# A nanobody against Cas2: recognition along a helix

The starting design is a 121-residue nanobody that sits against a helix and the adjoining loop of its target, the CRISPR-associated endoribonuclease Cas2 from Thermodesulfobacteriota. All structures and outcomes here are computed predictions, untested by experiment.

Target sequence: MSELWVITYDISNDKARREVADCLKNYGQRVQYSIFECHISRTELTRLRSEIVSRIEKDDSVRYYFVCKWCEQKIGRQGRGKLTADPDFFRL

Starting nanobody: QVQLVESGGGLVQAGGSLRLSCAASGFTFPIEVTRWYRQAPGKEREWVAAINVEYGWTYYADSVKGRFTISRDNAKNTVYLQMNSLKPEDTAVYYCNVMVSIGVDEYDSYWGQGTQVTVSA

Predicted complex (target, then binder):
């Protein structure tokens, strides 16, 4: 079952930060410089966490926010956020 | 008391092979991932490969894919880096690193002292 995860990171090393972003692109969309929205299963999340841990240092920070399907409808946006590259599912 | 001991470095001709070992001891918390890095003179330290201890998933830098293989012997708490088809540009000090889970979303990182790999033309 696929669920929305909002993934944010603060990674100091430039190469590691790029590599984590490249990894995240395989799972979802970048919505801010260091924020991705990923519709993934729990199994995919486990694999993603493992790959990210392999690239970061102990002082780096990555956060994984679960967004339930009901709550997903309540995400607000300002500025950029018109149509996505995919068909629209929701508008806030 | 925590120790990471690298071994297996040395001098080898281009096209040759070496097997590096990283033996871990004294850890009271579980190692989550073991990684290999390398540093050539005058260059920044470069990530090479990693293995997830629980699931056995492996990850490689593009520069070594297909030539290097990381593996783990669970019984010995030892991680190996099999390096095949070695090139002079692989010459570096190779470092073992572990990320240890010490709590919920909390890690420590430990480094070995390194082992020299020299690949002659």
């Amino acid at each position: 079952m696929s669920e929305l995860w909002v993934i944010t990171y603060d990674i100091s090393n430039d190469k590691a930060r790029r590599e984590v972003a490249d990894c995240l692109k395989n799972y979802g969309q970048r919505v801010q410089y260091s924020i991705f929205e990923c519709h993934i299963s729990r199994t995919e999340l486990t694999r993603l966490r493992s790959e990210i841990v392999s690239r970061i240092e102990k002082d780096d920070s990555v956060r994984y926010y679960f967004v339930c399907k009901w709550c997903e409808q309540k995400i607000g946006r300002q500025g950029r956020g018109k149509l996505t590259a995919d068909p629209d599912f929701f508008r806030l | 008391q925590v120790q990471l001991v690298e071994s297996g470095g040395g001098l080898v001709q281009a096209g040759g092979s070496l097997r590096l070992s990283c033996a871990a001891s004294g850890f009271t918390f579980p190692i989550e991932v073991t990684r290999w890095y390398r540093q050539a003179p005058g260059k920044e330290r470069e990530w090479v490969a990693a293995i997830n201890v629980e699931y056995g998933w492996t990850y490689y830098a593009d520069s070594v894919k297909g030539r290097f293989t990381i593996s783990r012997d669970n019984a010995k708490n030892t991680v190996y880096l099999q390096m095949n088809s070695l090139k002079p540009e692989d010459t570096a000090v190779y470092y073992c690193n572990v990320m240890v889970s010490i709590g919920v979303d909390e890690y420590d990182s430990y480094w070995g002292q390194g082992t020299q790999v020299t690949v002659s033309a």

Residues are numbered sequentially along each chain, not by an antibody scheme. The binder's CDR2 loop follows the helix: Y55, W57 and Y59 cover the target from T46 to S54, while N52 and Y59 hydrogen-bond to target S50. Where the helix ends, binder R35 and W47 bond to the target backbone, and R35 and Y37 engage target E57. In CDR3, D105 pairs with target R49 and Y107 rests on target V53.

## 1. Y59->H

In the presence of Y59->H, predicted binding appears greatly diminished. The binder's tyrosine lies against target E51 and S54 and bonds to S50, whereas the mutant cannot be placed reliably. Histidine's smaller, more polar ring probably covers this stretch of helix poorly. The starting design stays.

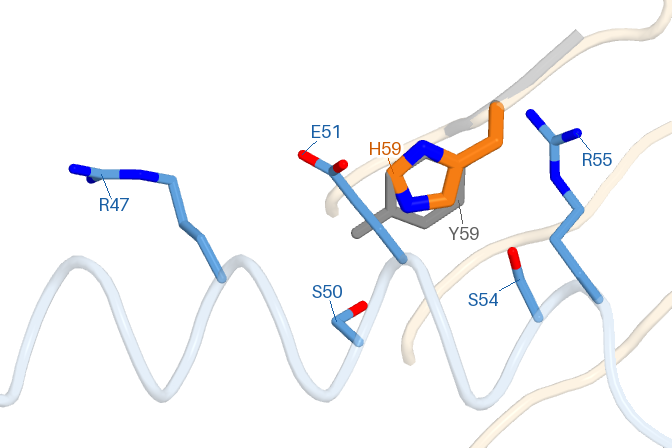
Binder Y59->H near target S50, E51 and S54, with the old side chain gray, the new one orange and target residues blue. Only one of the repeated predictions is pictured each time, with dashes for its possible hydrogen bonds; only those that persist from model to model count as bonds in the text.

## 2. V33->Q and Y59->F

With V33->Q and Y59->F, the modelled complex seems more tightly bound. In CDR1, V33 only leans on target V53 and S54. Glutamine keeps the S54 contact and hydrogen-bonds to both the backbone and side chain of target S50. F59 gives up the tyrosine's bond to that serine and lies against S50 and E51.

Elsewhere, binder R35 gains a bond to the backbone of target V53, binder W47 settles against target S54, and binder S109 leaves target K58. An amide plausibly suits this serine-bearing surface, but neither mutation can be credited alone. Both are carried forward.

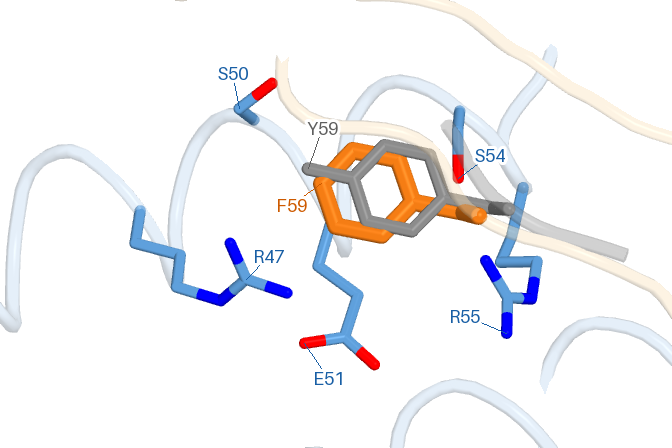
Binder Y59->F beside target S50, E51 and S54.

## 3. R35->D

Per the model, binding after R35->D moves sharply downward relative to the best design so far. This CDR1 arginine bonds to the backbone of target V53, S54 and I56, and the mutant has no dependable placement. The end of a helix exposes carbonyl oxygens that welcome a positive hydrogen-bond donor. Aspartate, short and negative, is likely a poor partner for them. R35 is retained.

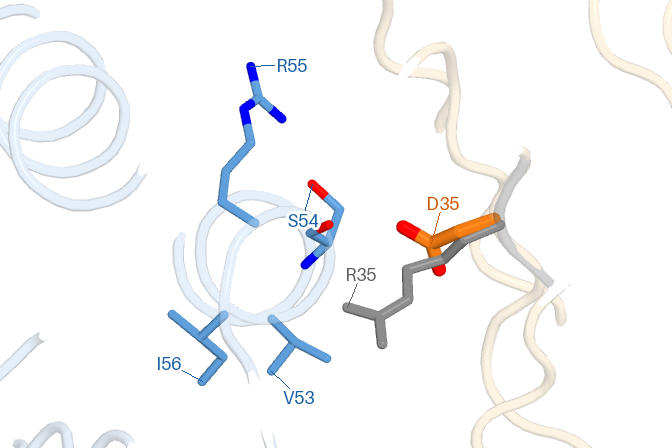
Binder R35->D, overlaid on the earlier design's pose, near target V53, S54 and I56.

## 4. R35->L and F59->Y

In the presence of R35->L and F59->Y, computed binding appears much weaker. The nanobody's position becomes uncertain, so no new contacts can be read. Leucine avoids aspartate's negative charge, but its side chain cannot replace the arginine's hydrogen bonds either. Since the starting design accommodates Y59, the loss of R35 is the likelier cause. Neither mutation is kept.

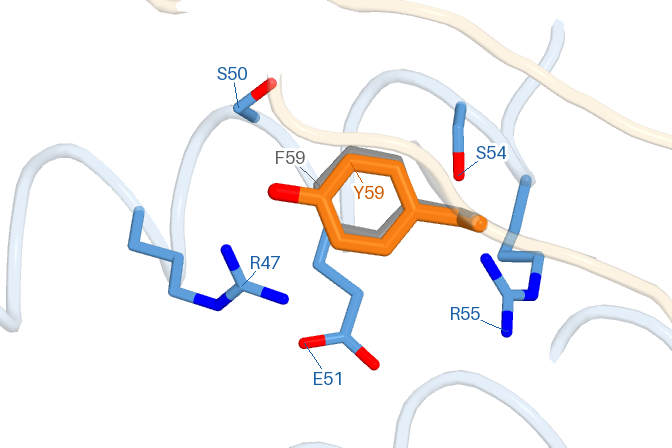
Binder F59->Y, superposed on the earlier design's pose, beside target S50, E51 and S54.

## 5. W57->E and T58->Y

With W57->E and T58->Y, the predicted complex seems far more loosely bound. In CDR2, W57 spreads over target T46, R47 and S50, while T58 only grazes R47. The mutant finds no convincing fit. Glutamate might in principle pair with target R47, but it sacrifices a broad packing surface, and the added tyrosine may disturb the loop. The two effects cannot be separated, and the pair is dropped.

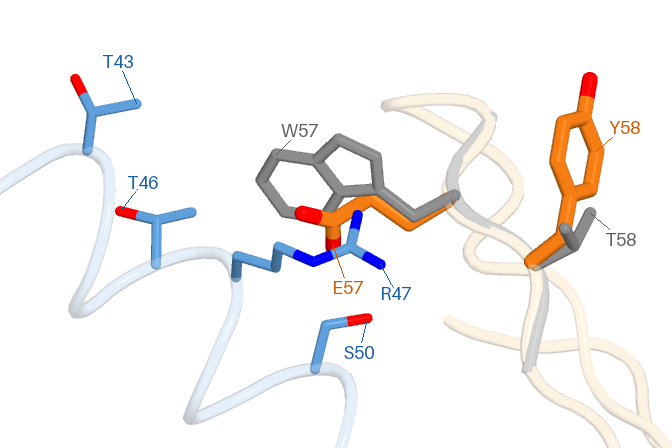
Binder W57->E and T58->Y, laid onto the earlier design's pose, near target T43, T46, R47 and S50.

## 6. N52->Y and D105->Y

After N52->Y and D105->Y, modelled binding falls well below that of the best design so far. Two small polar contacts are at stake: the hydrogen bond from binder N52 to target S50, and the salt bridge from binder D105 to target R49. The mutant's arrangement is unresolved. Crowding near the serine, loss of the charge pair, or both could be responsible. Neither change is adopted.

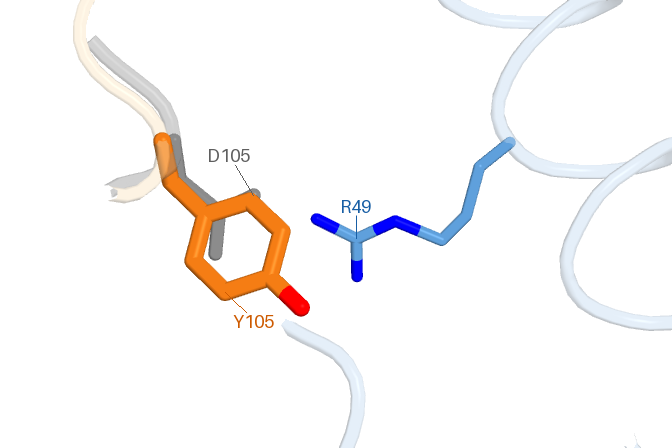
Binder D105->Y, overlaid on the earlier design's pose, beside target R49.

## 7. Y55->N and F59->I

In the presence of Y55->N and F59->I, predicted binding appears strongly diminished. Binder Y55 rests on target T46, and F59 on target S50 and E51, but their replacements have no trustworthy contacts. Removing two rings probably strips away much of CDR2's cover of the helix, even though isoleucine remains hydrophobic. Both rings stay.

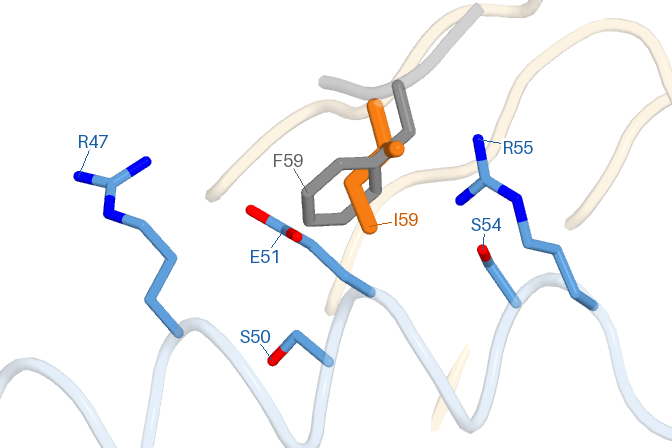
Binder F59->I near target S50, E51 and S54.

## 8. N52->H and Y55->F

With N52->H and Y55->F, the computed complex seems more loosely bound. H52 merely brushes target S50, where asparagine makes a hydrogen bond, and F55 only skims target T46. Binder A50 also loses its contact with target S54. Together these changes suggest that CDR2 sits less snugly, although either mutation could be the cause. The pair is set aside.

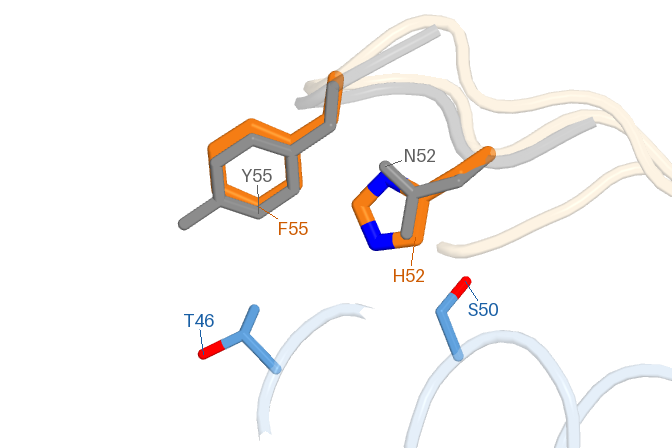
Binder Y55->F and N52->H beside target T46 and S50.

## 9. N52->D

Per the model, binding after N52->D moves upward. Aspartate is almost the same size as asparagine and keeps the hydrogen bond to target S50, while binder F59 gains contact with target S54. A charged carboxylate may accept the serine's hydrogen bond more strongly than an amide does, without needing extra room. This mutant becomes the best design so far.

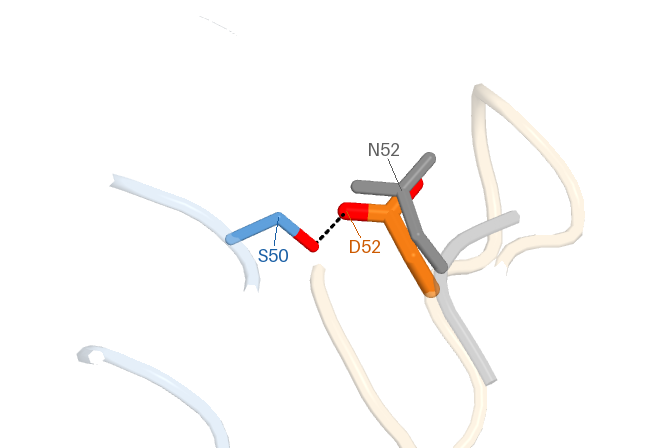
Binder N52->D next to target S50.

## 10. E54->R and Y107->L

In the presence of E54->R and Y107->L, predicted binding appears enhanced. Binder position 54, in CDR2, has no persistent target contact before or after. In CDR3, leucine rests on target V53 as tyrosine does, a natural pairing of aliphatic side chains.

The new interaction lies elsewhere, in a salt bridge between binder E32 and target R49. A smaller residue at 107 or the reversed charge at 54 might help it form, but the contacts do not show which. Both mutations are carried forward.

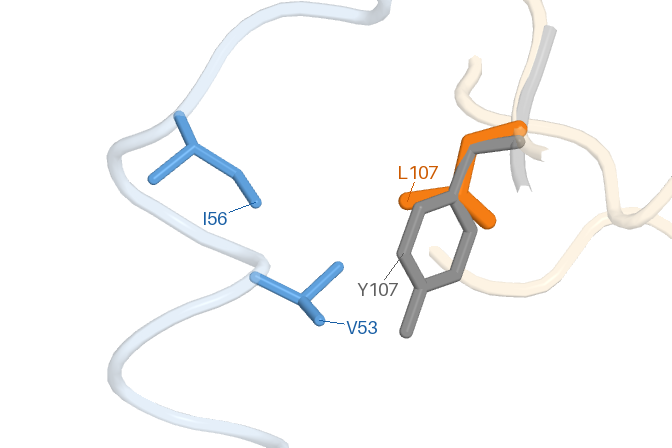
Binder Y107->L near target V53 and I56.

## 11. F59->V

With F59->V, the modelled complex seems much more loosely bound. Phenylalanine lies across target S50, E51 and S54, whereas valine makes only glancing contact with E51, S54 and R55. Hydrophobicity alone is apparently insufficient here, and the side chain seems to need the reach and flat face of a six-membered ring. F59 remains.

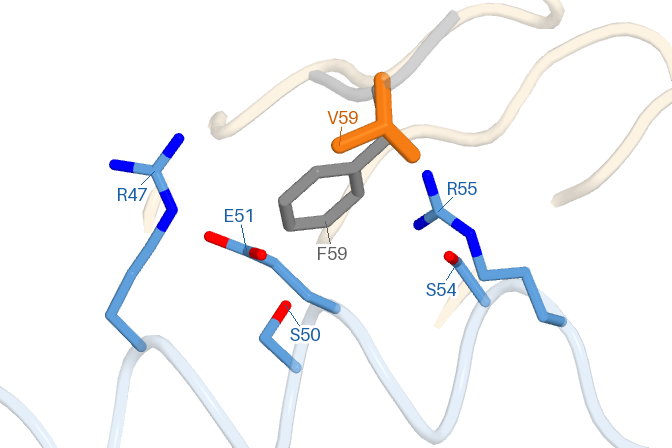
Binder F59->V beside target S50, E51, S54 and R55.

## 12. D52->Y

After D52->Y, computed binding drops steeply relative to the best design so far. The binder's aspartate hydrogen-bonds to target S50, and with tyrosine no clear binding mode emerges. Tyrosine has a hydroxyl, but carries it at the far end of a ring that probably does not fit. This substitution may therefore have been enough to weaken mutant 6 in the model too. D52 is kept.

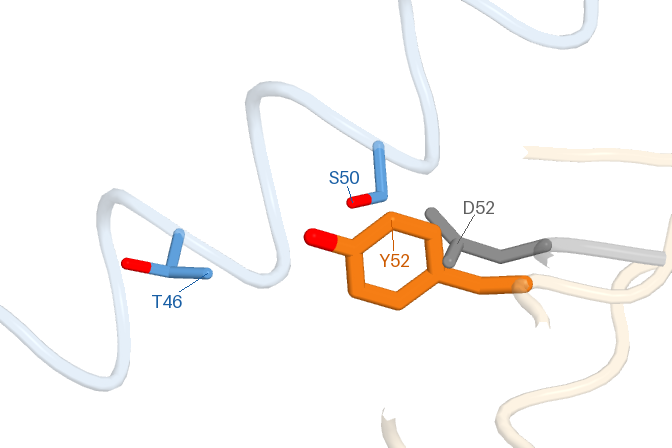
Binder D52->Y near target T46 and S50.

## 13. D52->N and L107->E

In the presence of D52->N and L107->E, predicted binding appears greatly reduced. The mutant cannot be positioned with confidence. D52->N undoes an earlier gain beside target S50, while L107->E puts a charge where leucine meets the nonpolar target V53. Earlier designs dock with N52, so the glutamate is the stronger suspect, though it is not tested alone. Both changes are discarded.

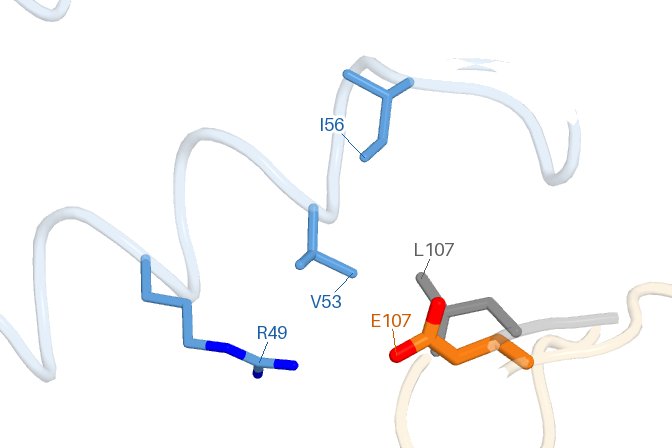
Binder L107->E, superposed on the earlier design's pose, near target R49, V53 and I56.

## 14. T34->V

With T34->V, the modelled complex seems about as tightly bound as before. Neither residue makes lasting contact with the target, although this CDR1 position lies between binder Q33 and R35. The side chain probably points away from the interface, and valine closely matches threonine in shape. With no clear gain, T34 stays.

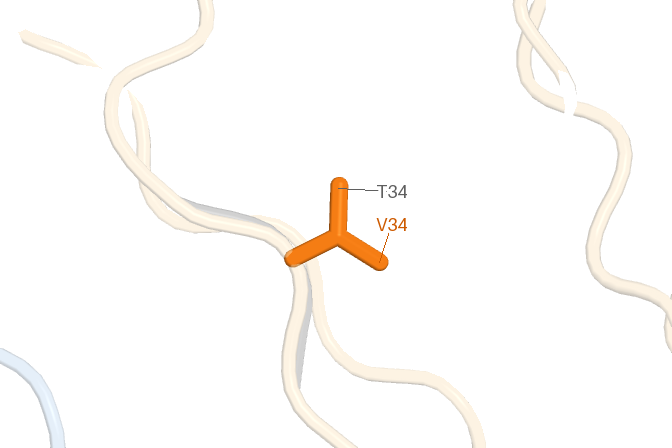
Binder T34->V, with no target residue close enough to be drawn.

## 15. F59->Y

Per the model, binding after F59->Y moves neither clearly up nor down. Tyrosine preserves the packing against target S50, E51 and S54 and adds a hydrogen bond to S50. That bond may bring little because binder Q33 and D52 already engage the serine. The near tie also hints that V33->Q drives the gain in mutant 2, although the surrounding sequence differs. F59 is retained.

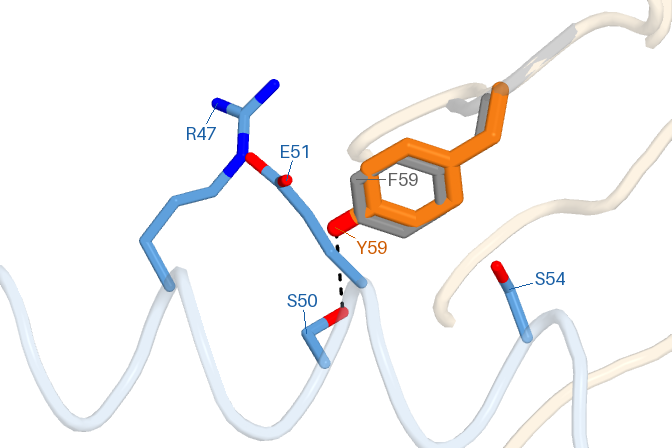
Binder F59->Y beside target R47, S50, E51 and S54.

## 16. D52->L

In the presence of D52->L, computed binding appears severely diminished. Leucine branches much as aspartate does, but its side chain cannot hydrogen-bond to target S50, and the mutant has no reliable placement. Taken with the other substitutions here, this suggests that the position needs both compactness and polarity. The mutation is not kept.

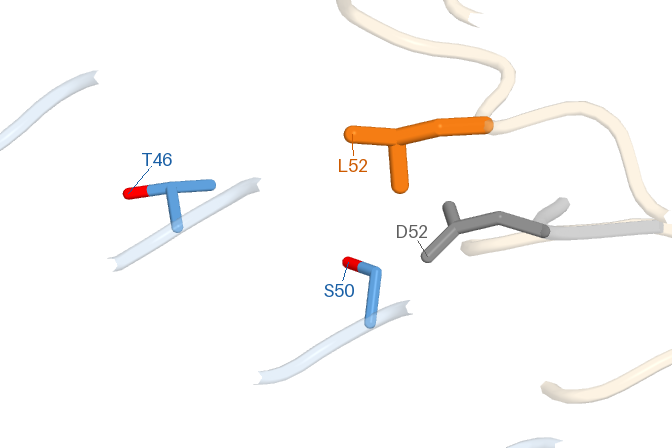
Binder D52->L near target T46 and S50.

## The resulting design and what the target favors

The best design overall is mutant 10, which carries V33->Q, N52->D, E54->R, Y59->F and Y107->L. It is predicted to bind far better than the starting design, with a confidently modelled interface.

Final nanobody: QVQLVESGGGLVQAGGSLRLSCAASGFTFPIEQTRWYRQAPGKEREWVAAIDVRYGWTFYADSVKGRFTISRDNAKNTVYLQMNSLKPEDTAVYYCNVMVSIGVDELDSYWGQGTQVTVSA

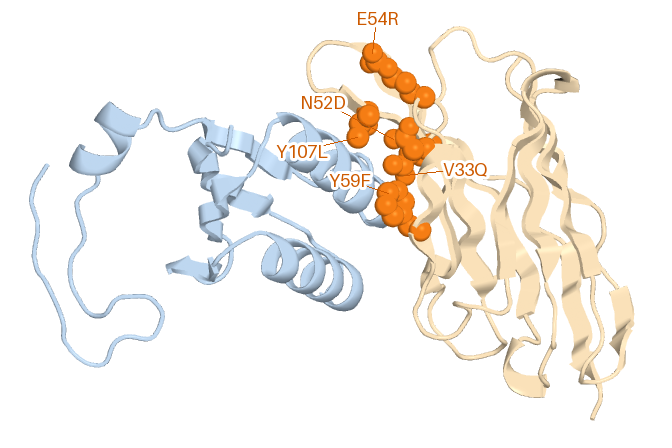
The whole final complex, with the target pale blue, the binder pale orange and side chains that differ from the start as orange spheres.

The predictions favor a binder that meets the helix's serines and exposed backbone with polar groups. Around target S50, that means glutamine at binder position 33 and a compact hydrogen-bond acceptor at 52, with aspartate preferred to asparagine. At the helix end, they favor arginine at 35, which reaches the backbone of target V53, S54 and I56 and, in the final design, pairs with E57.

Around these bonds, they favor broad packing surfaces: phenylalanine or tyrosine at binder position 59 and, on the less direct evidence of paired mutations, tryptophan at 57, tyrosine at 55 and a hydrophobic residue such as leucine at 107. Framework Y37 and W47 add hydrogen bonds, and binder E32 and D108 form salt bridges with target R49 and K58 respectively, though none of these four is tested by mutation.

The changes to avoid, according to the predictions, are a short acidic or nonpolar residue at binder position 35, a bulky or nonpolar one at 52, a smaller side chain at 59 and, more tentatively, a negative charge at 57 or 107.